# A binder for a Uma2 family endonuclease: edit by edit

The target is a Uma2 family endonuclease from Acidobacteriota, and the chain shown may be one domain of it. The binder is a minibinder of 65 residues.

Target sequence: MTALKKTQRKHTLEEYADIEKSSDEKFEFYDGDVWSMAGASPKHEIIVVNLSAELRSNLRGRGCRIYGSNLKVKVPIYPPYRYPDVTALCGQLIYENFYDLEVLVNPSLIVEVLSPSTESFDLTDKFTYYKSIESFTEYLLIDQNRPHVVLYTKQDEQVWLHREYNDLSAAVYLSSLDCEISLAEIYLDIEFEETNPHAFRSSLKLPL

Starting binder sequence: NREEEIAFRERQLPFSQRQLEEHEALLAAAQAAGDKDAERKEATIVYALRQHIQYIKDTLERLAQ

Modelled complex:
């Protein structure tokens, strides 16, 4: 949960919609509480742009759509609305009105770029909320601090296949979109911090 | 912190349980009407809610230790 501010009183869904309409920020709603969305790191933004460009290139002409973090997605269970980092689907687009906003109801792929403060929530609560979306069949989690990508692919209502990718030479196959995305492209222009000075680094320019 | 997470989960649980009751009723109504599209949609929701409620309960139990 990356909210900057929680309101001090409960709000109705109508009041939540009015708060968003009157602001240039995005908010999430949970049981009457309204939470402002935190800003993203530079690495987070680079990864989202890289992934979106790769998806756009692979999906061109195939009747697919890719959305960034400003499209509201309806989640059937509470909380009822979220802003995933990237959403995508191929085929019919189904929107629902939430007051004056169109909200996507049928994403196939949802992508979250992890930060240390949100990783546990993204892996547990958020995944469970998204599982309530019938069309949702793939969940892609991208670590911003190391080359690490996790893919969950739906097998049935109770079973999801888990795969991990830990090397820039790897590629992720997205069955929901029938396309392949390399980790090298996801992480293009990302610099990772050194975390172990004893790693095999003679080829990595250690100072003498 | 731990106290904040307990308070959040304690508020979350009864709300999610009410959602489950509502969607279980919608599932039963869809089954009675023979509405297969509604049945699939509501079944997906019911399964997700049951999983999430169990996670909340397990988390509260863990935090009580």
């Amino acid at each position: 949960m990356t909210a900057l501010k929680k309101t001090q009183r409960k709000h109705t869904l109508e009041e939540y919609a009015d708060i968003e309409k009157s602001s240039d920020e995005k908010f999430e709603f949970y049981d009457g509480d309204v939470w402002s969305m935190a800003g993203a790191s530079p690495k987070h933004e680079i990864i989202v742009v890289n992934l979106s460009a790769e998806l756009r290139s692979n999906l061109r002409g195939r009747g697919c759509r890719i959305y960034g973090s400003n499209l509201k997605v309806k989640v059937p269970i509470y909380p009822p609305y979220r802003y995933p980092d990237v959403t995508a689907l191929c085929g019919q687009l189904i929107y629902e009105n939430f007051y004056d906003l169109e909200v996507l109801v049928n994403p196939s792929l949802i992508v979250e770029v992890l930060s240390p403060s949100t990783e546990s929530f993204d892996l547990t609560d958020k995944f469970t909320y998204y599982k309530s979306i019938e069309s949702f069949t793939e969940y892609l989690l991208i670590d911003q601090n190391r080359p690490h990508v996790v893919l969950y692919t739906k097998q049935d209502e109770q079973v999801w296949l888990h795969r991990e990718y830990n090397d820039l030479s790897a590629a992720v196959y997205l069955s929901s979109l029938d396309c392949e995305i390399s980790l090298a492209e996801i992480y293009l222009d990302i610099e990772f911090e050194e975390t172990n000075p004893h790693a095999f680094r003679s080829s990595l320019k250690l100072p003498l | 912190n731990r106290e904040e997470e307990i308070a959040f989960r304690e508020r979350q649980l009864p709300f999610s349980q009410r959602q489950l009751e509502e969607h279980e009723a919608l599932l039963a109504a869809a089954q009675a009407a023979g509405d297969k599209d509604a049945e699939r949609k509501e079944a997906t929701i019911v399964y997700a809610l049951r999983q999430h409620i169990q996670y909340i309960k397990d988390t509260l139990e863990r935090l009580a230790q």

Every structure and every outcome here is computed; nothing has been measured.

## The site and the starting contacts

The site on the target combines helical residues (T124, D125, T128, Y129, K131, S132), strand residue Y30, and loops carrying K6, D31, P76, I77, P79, I133, E134 and E157. It mixes acidic residues with greasy and aromatic ones.

Two binder helices cover it. In helix 1, binder R9 forms a salt bridge with target D125, F8 and Q12 meet target Y30, and F15 lies against target D31 and Y78. In helix 2, binder R40 pairs with target E134, while I45 and L49 cover target P76 and I77. This design is the first reference.

## Where the helices meet the I77 loop and Y30

What happens when the first step makes two edits, Q to M at position 19 and Y to L at position 47?

The edited design is superior by the score and becomes the reference. Binder Q19 touches target I77 and Y78 and hydrogen-bonds to the backbone of Y78; M19 gives up that bond and lies against I77 and P79. L47 still rests on target E157, as Y47 did. A plausible reason is that greasy methionine suits I77 and P79, though the two edits are not separated.

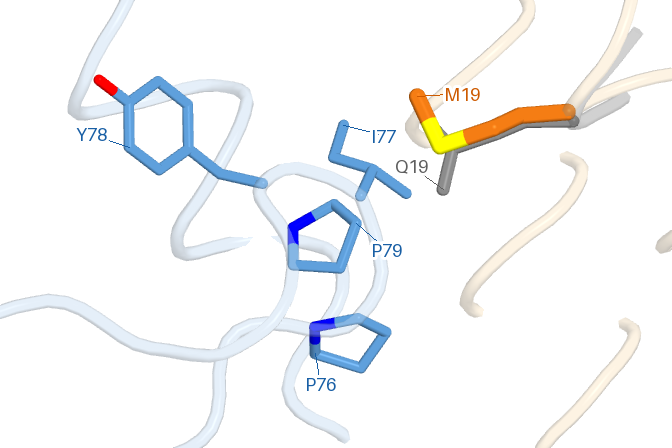
Q to M at position 19, with the old side chain in gray, the new one in orange, and target residues P76, I77, Y78 and P79 in blue. Throughout, dashed lines are the polar contacts of just the one model drawn; the text follows the consensus of the predictions, so the two can differ.

How does the reference respond to F to W at position 8 together with L to E at position 49?

Computed binding goes down, and the reference stays. W8 keeps F8's contact with target Y30. E49 still touches target I77, but it now sets a charge beside a greasy residue, which may be part of the cost. Binder M19 also loses both I77 and P79, while F15 gains target Y78.

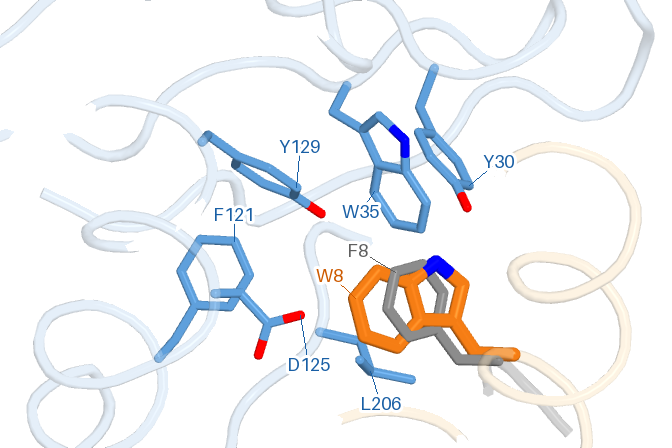
F to W at position 8, near target residues Y30, W35, F121, D125, Y129 and L206.

What do F to Y at position 15 and M to S at position 19 do as a pair?

The pair is inferior by the score, so neither edit is kept. Y15 still lies against target Y30, trades D31 for Y78, and gains a hydrogen bond from its own backbone to Y78. S19 only grazes target Y78, where M19 had covered I77 and P79. Serine is small and polar, so it probably leaves that greasy patch poorly covered.

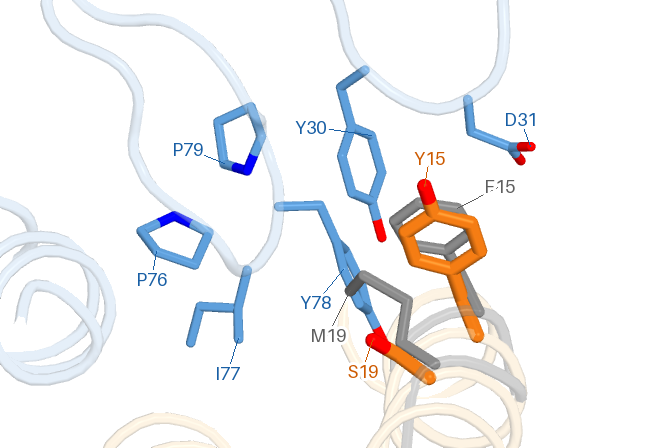
F to Y at position 15 and M to S at position 19, beside target residues Y30, D31, P76, I77, Y78 and P79.

## Helix 1 between D31 and D125

Can three neighboring edits in helix 1, Q to R at position 12, F to I at position 15 and S to N at position 16, improve on the reference?

Computed binding goes down, and the reference is unchanged. The binder shifts on the target. R12 forms a salt bridge with target D125 and keeps the hydrogen bond to Y129, and N16 hydrogen-bonds to both. Yet I15 has no steady contact where F15 met Y30 and D31, and binder R9 loses its own salt bridge with D125. The new polar contacts apparently do not repay what is lost, but the shift prevents blaming any one edit.

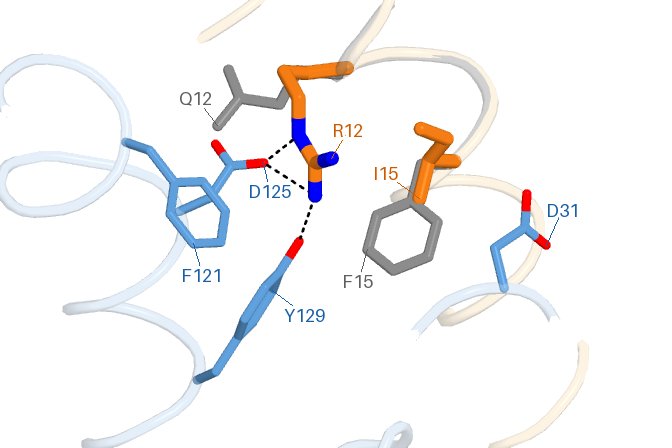
Q to R at position 12 and F to I at position 15, with the old binder laid onto the new placement, near target residues D31, F121, D125 and Y129.

What follows from F to W at position 15 combined with R to E at position 40?

This step is far inferior by the score and is dropped. W15 touches target D31 and Y78 but no longer Y30, and binder Q12 leaves Y30 too. In helix 2, R40 had a salt bridge with target E134; E40 puts a negative charge near that same negative residue. Repulsion there is a likely contributor, though its share is unknown.

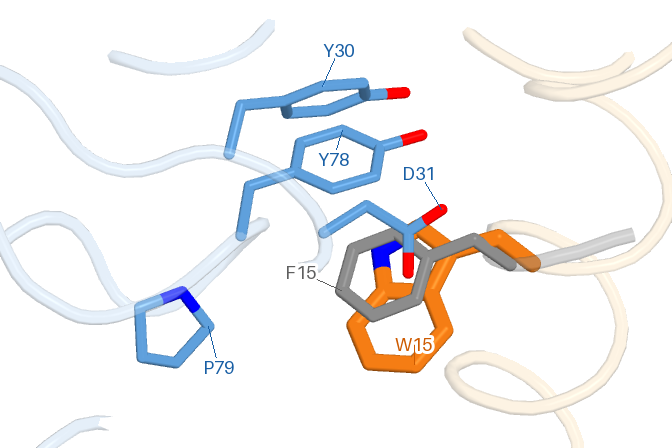
F to W at position 15, near target residues Y30, D31, Y78 and P79.

Does anything change with R to K at position 11, A to S at position 43 and T to A at position 59?

Yes: the trio is superior by the score, and the reference now carries all three edits. R11 sits close to target K6 and K10, which share its positive charge; K11 makes only a light contact with target D31. Positions 43 and 59 have no steady contact before or after. Binder Q51 gains a hydrogen bond to target K131. Less crowding of like charges may help, but the contacts explain this gain only thinly.

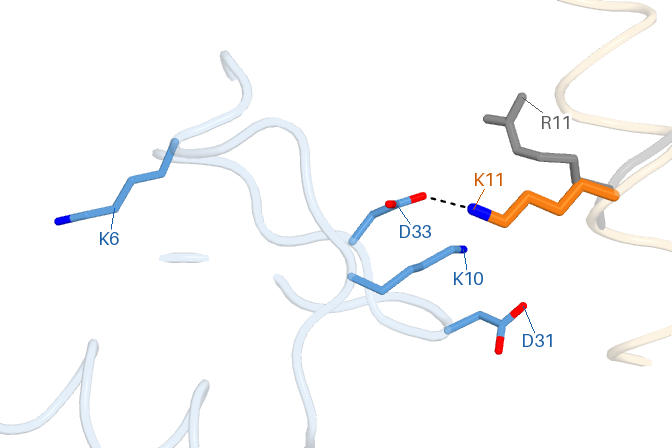
R to K at position 11, near target residues K6, K10, D31 and D33.

## Helix 2 beside E134 and E157

What if position 11 goes back from K to R while T becomes E at position 44?

Computed binding goes down by a large margin, and the reference holds. R11 gains a salt bridge with target D33 and lies against target W35. T44 had rested on target S132; E44 instead sits close to target E157, negative beside negative, a probable source of strain. The binder also shifts, and I45 loses target P76 while A48 loses K131.

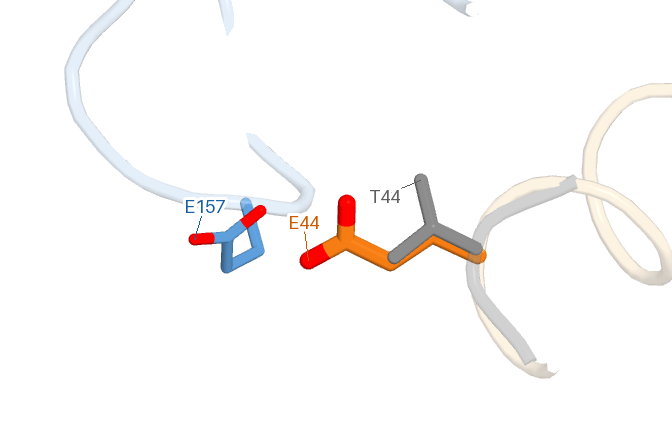
T to E at position 44, with the old binder laid onto the new placement, near target residue E157.

How do L to R at position 47 and Y to I at position 55 fare together?

They are superior by the score, and both join the reference. L47 has only slight contact with target E157 and Q158; R47 lies against E157 and forms a salt bridge with it. Y55 gives up a hydrogen bond to target T124, and I55 settles against T128. The new pairing of opposite charges is the clearest likely benefit, though the edit at 55 may contribute as well.

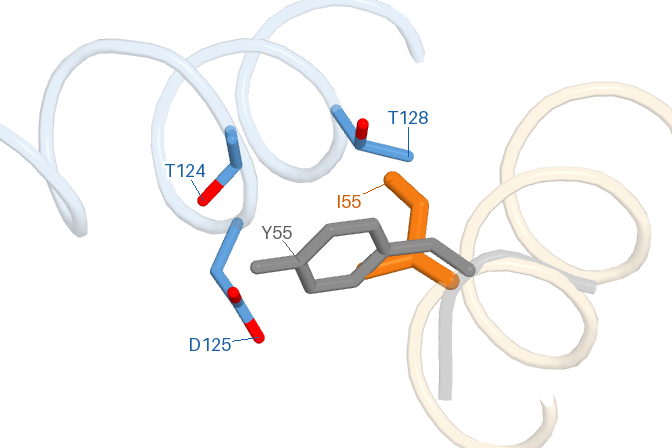
Y to I at position 55, near target residues T124, D125 and T128.

Is the reference sensitive to R to G at position 40 with K to Y at position 41?

Hardly: the computed result is about level, and the reference stays as it is. G40 loses the salt bridge with target E134 and keeps only a faint contact. Y41, where K41 had merely brushed E134, makes a hydrogen bond to target K74. One gain may offset the other loss, but the step cannot prove it.

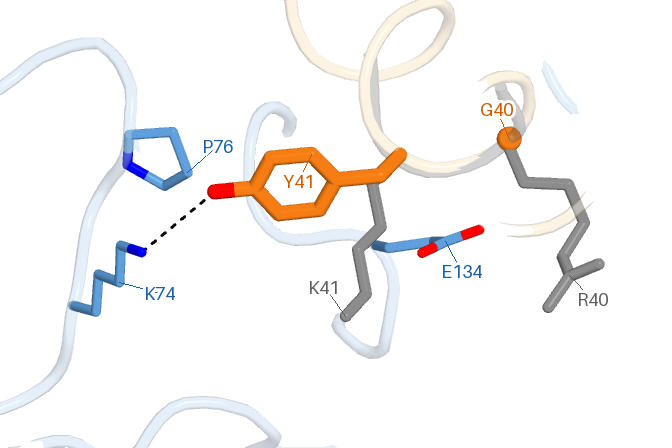
R to G at position 40 and K to Y at position 41, near target residues K74, P76 and E134.

## F15, the P76 contact and position 47

What does the score make of F to K at position 15, I to M at position 45 and L to V at position 49?

It puts the triple far below the reference, which is retained. K15 forms a salt bridge with target D31 but leaves Y30 and P79, both touched by F15. Binder R18 meanwhile loses its own salt bridge with D31. M45 keeps target P76 and adds I77, and V49 stays on I77. The likeliest weakness is the lost aromatic contact at 15, with a new charge pair that merely replaces an old one.

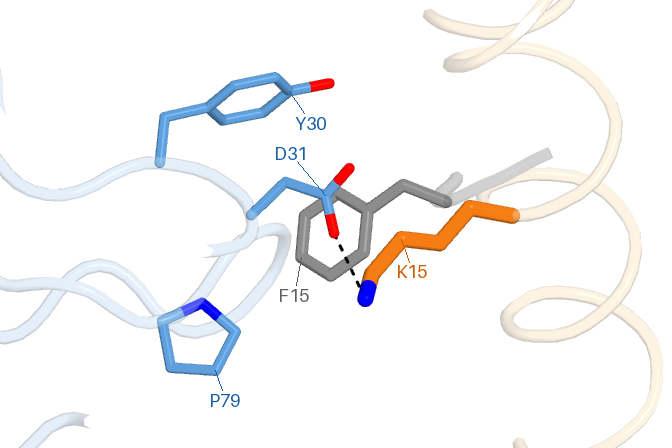
F to K at position 15, near target residues Y30, D31 and P79.

Do F to Y at position 15, I to F at position 45 and R to K at position 47 work as a set?

The set is far inferior by the score and is not adopted. Y15 holds target Y30 and D31 but exchanges P79 for Y78. F45 touches target P76, I77 and S132, more than I45 did. K47 still rests on target E157 and hydrogen-bonds to its backbone, but the salt bridge is gone. That loss may matter, yet the contacts do not account for so large a drop.

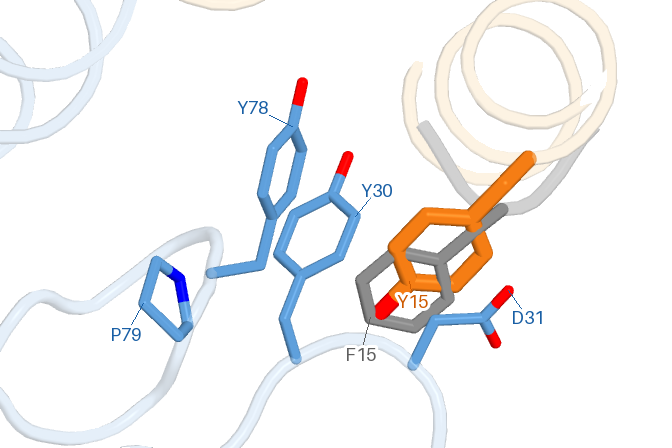
F to Y at position 15, near target residues Y30, D31, Y78 and P79.

What is the effect of K to E at position 41 alongside R to M at position 47?

Computed binding goes down, and the reference survives. E41 brushes target E134 just as K41 did. M47 moves to target Q158 and loses both the contact and the salt bridge with E157. Uncharged methionine cannot replace that charge pair, which is a reasonable explanation for the decline.

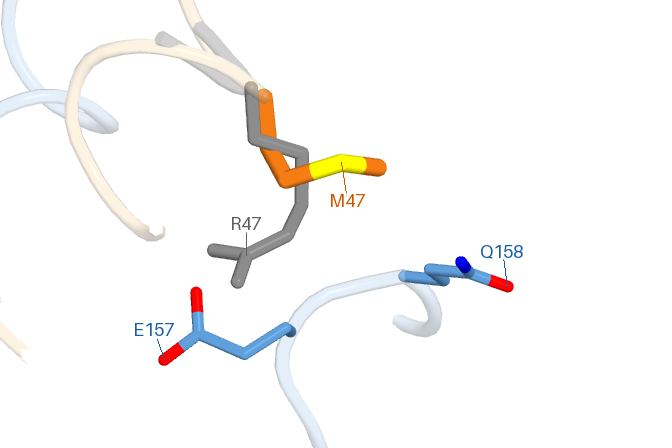
R to M at position 47, near target residues E157 and Q158.

## The polar residues of helix 1 and their neighbors

What becomes of the complex under R to H at position 9 and A to N at position 48?

It is far inferior by the score, and the reference remains. The binder takes up a different placement. H9 has no steady target contact, so the salt bridge between R9 and target D125 disappears. N48 leaves target K131 and S132 for I77, hydrogen-bonding to its backbone. Losing the charge pair probably hurts, but with the whole placement altered, neither edit can be singled out.

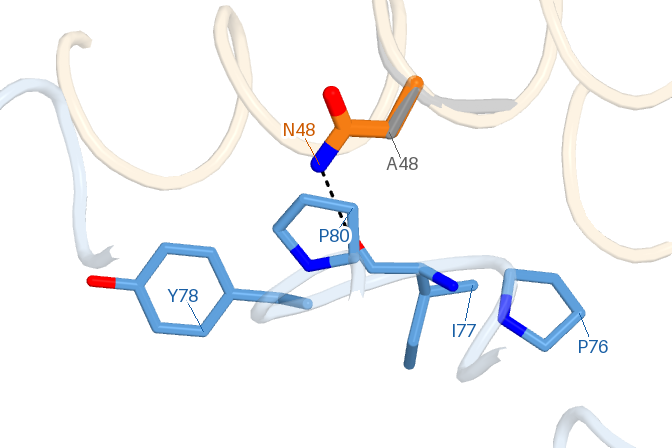
A to N at position 48, with the old binder laid onto the new placement, near target residues P76, I77, Y78 and P80.

And if position 9 goes from R to Y while position 45 goes from I to L?

Again computed binding goes down sharply, leaving the reference in place. Y9 barely reaches target E96 and has no salt bridge with D125. L45 trades target P76 for I77. As the binder shifts, F15 loses target Y30, R18 loses its salt bridge with D31, and T44 loses S132. The missing charge at 9 is a plausible cause, not an isolated one.

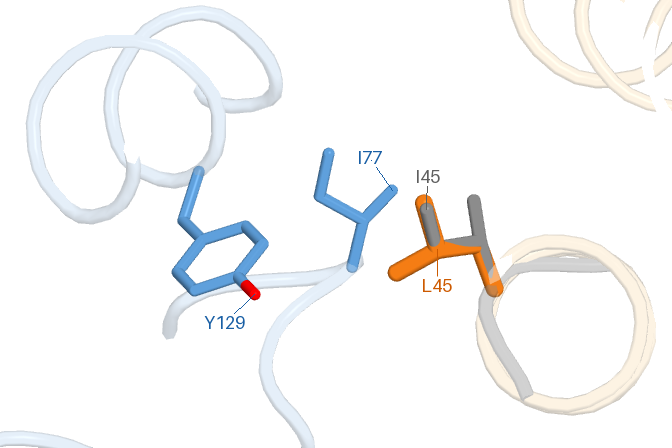
I to L at position 45, with the old binder laid onto the new placement, near target residues I77 and Y129.

Can helix 1 accept Q to K at position 12 and R to M at position 18?

Not by the score, which places the pair far below the reference; neither edit is kept. K12 holds on to target Y30 and the hydrogen bond to Y129, and adds contact with Y78, but loses the hydrogen bond to D125. M18 has no steady contact, whereas R18 paired with target D31. That lost salt bridge is the simplest partial explanation.

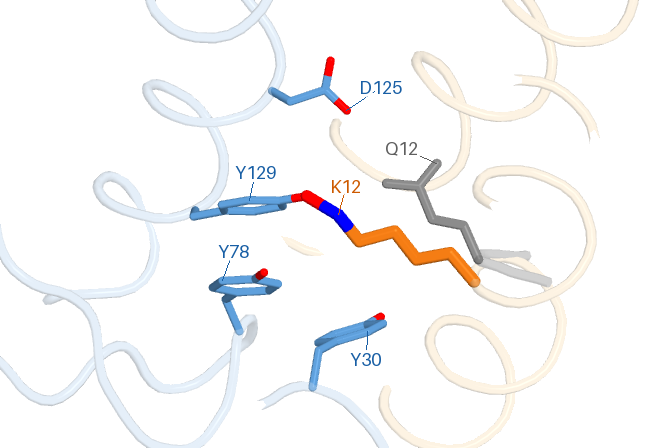
Q to K at position 12, near target residues Y30, Y78, D125 and Y129.

## Across the T128 and K131 helix

How does the design take S to L at position 16 and H to A at position 52?

It is inferior by the score, and the reference is kept. L16 makes only glancing contact with target Y30 and I77, little more than S16 did. H52 hydrogen-bonds to target D125 and lies against D125, T128 and Y129; A52 loses the bond and retains only faint contacts. Alanine is probably too small and nonpolar to do histidine's work.

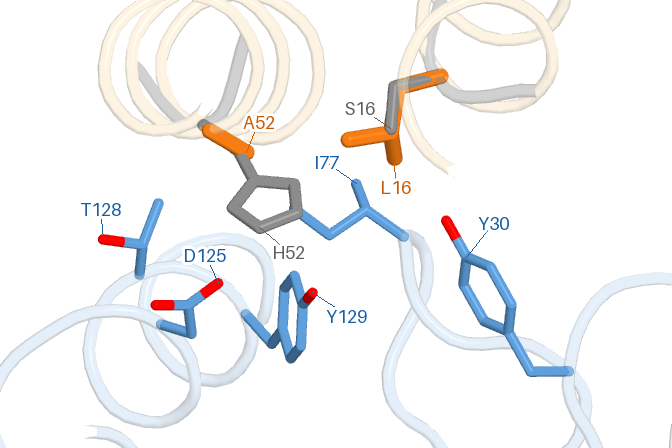
H to A at position 52 and S to L at position 16, near target residues Y30, I77, D125, T128 and Y129.

What do K to E at position 41, A to I at position 48 and I to F at position 55 do in combination?

Computed binding goes down by a wide margin, and the edits are set aside. E41 now sits close to target E134, like charge facing like. I48 keeps target K131 but loses S132, and F55 moves from T128 to T124. Binder T44 loses S132, and Q51 loses its hydrogen bond to K131. The larger side chains may disturb this packed stretch, but the three edits remain entangled.

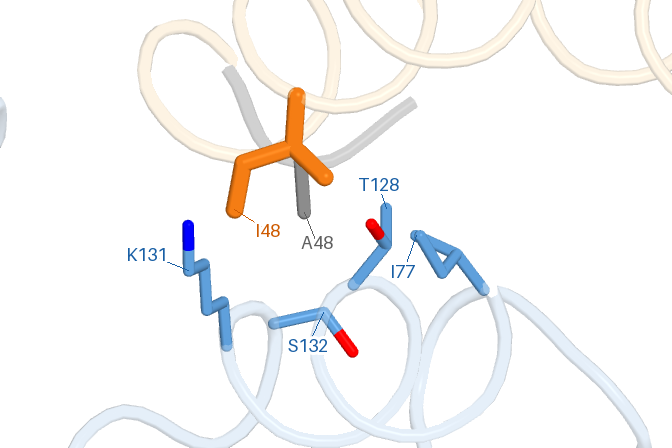
A to I at position 48, near target residues I77, T128, K131 and S132.

The last reference is therefore the best design overall. It carries M19, K11, S43, A59, R47 and I55, and its computed result is far superior to the start's.

Final binder sequence: NREEEIAFREKQLPFSQRMLEEHEALLAAAQAAGDKDAERKESTIVRALRQHIQIIKDALERLAQ

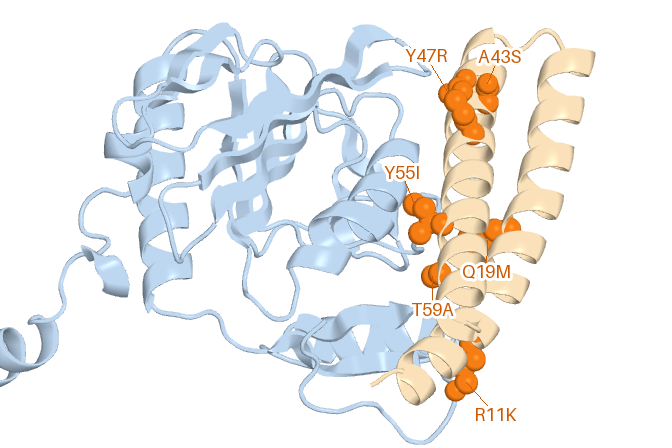
The whole final complex, with the target in pale blue, the binder in pale orange, and the side chains that differ from the start as orange spheres.

## What this target wants from a binder

The predictions favor positive side chains opposite the target's acids. Arginine at 9 faces D125, at 18 faces D31, and at 47 faces E157; every step that replaces one of these arginines scores lower, though always with other edits present. R40 pairs with E134 but looks less essential, since glycine there, alongside Y41, comes out level. Glutamate at 40, 41 or 44 appears only in losing steps, so negative charge near E134 and E157 is best avoided.

Between the charges, the predictions favor greasy contact. F15 suits Y30, D31 and P79, and tyrosine, tryptophan, isoleucine and lysine all appear there in lower-scoring steps. M19 covers I77 and P79, I45 covers P76, and L49 covers I77; none of the replacements tried at 45 or 49 belongs to a winning step.

Polar Q12 and H52 serve D125 and Y129, while small A48 fits beside K131 and S132. I55 against T128 belongs to a winning step, but its own share is unproven, as is that of K11. The broader lesson is that added contacts do not guarantee a better score: a new bond helps little, by these predictions, if it costs an established one or shifts the binder.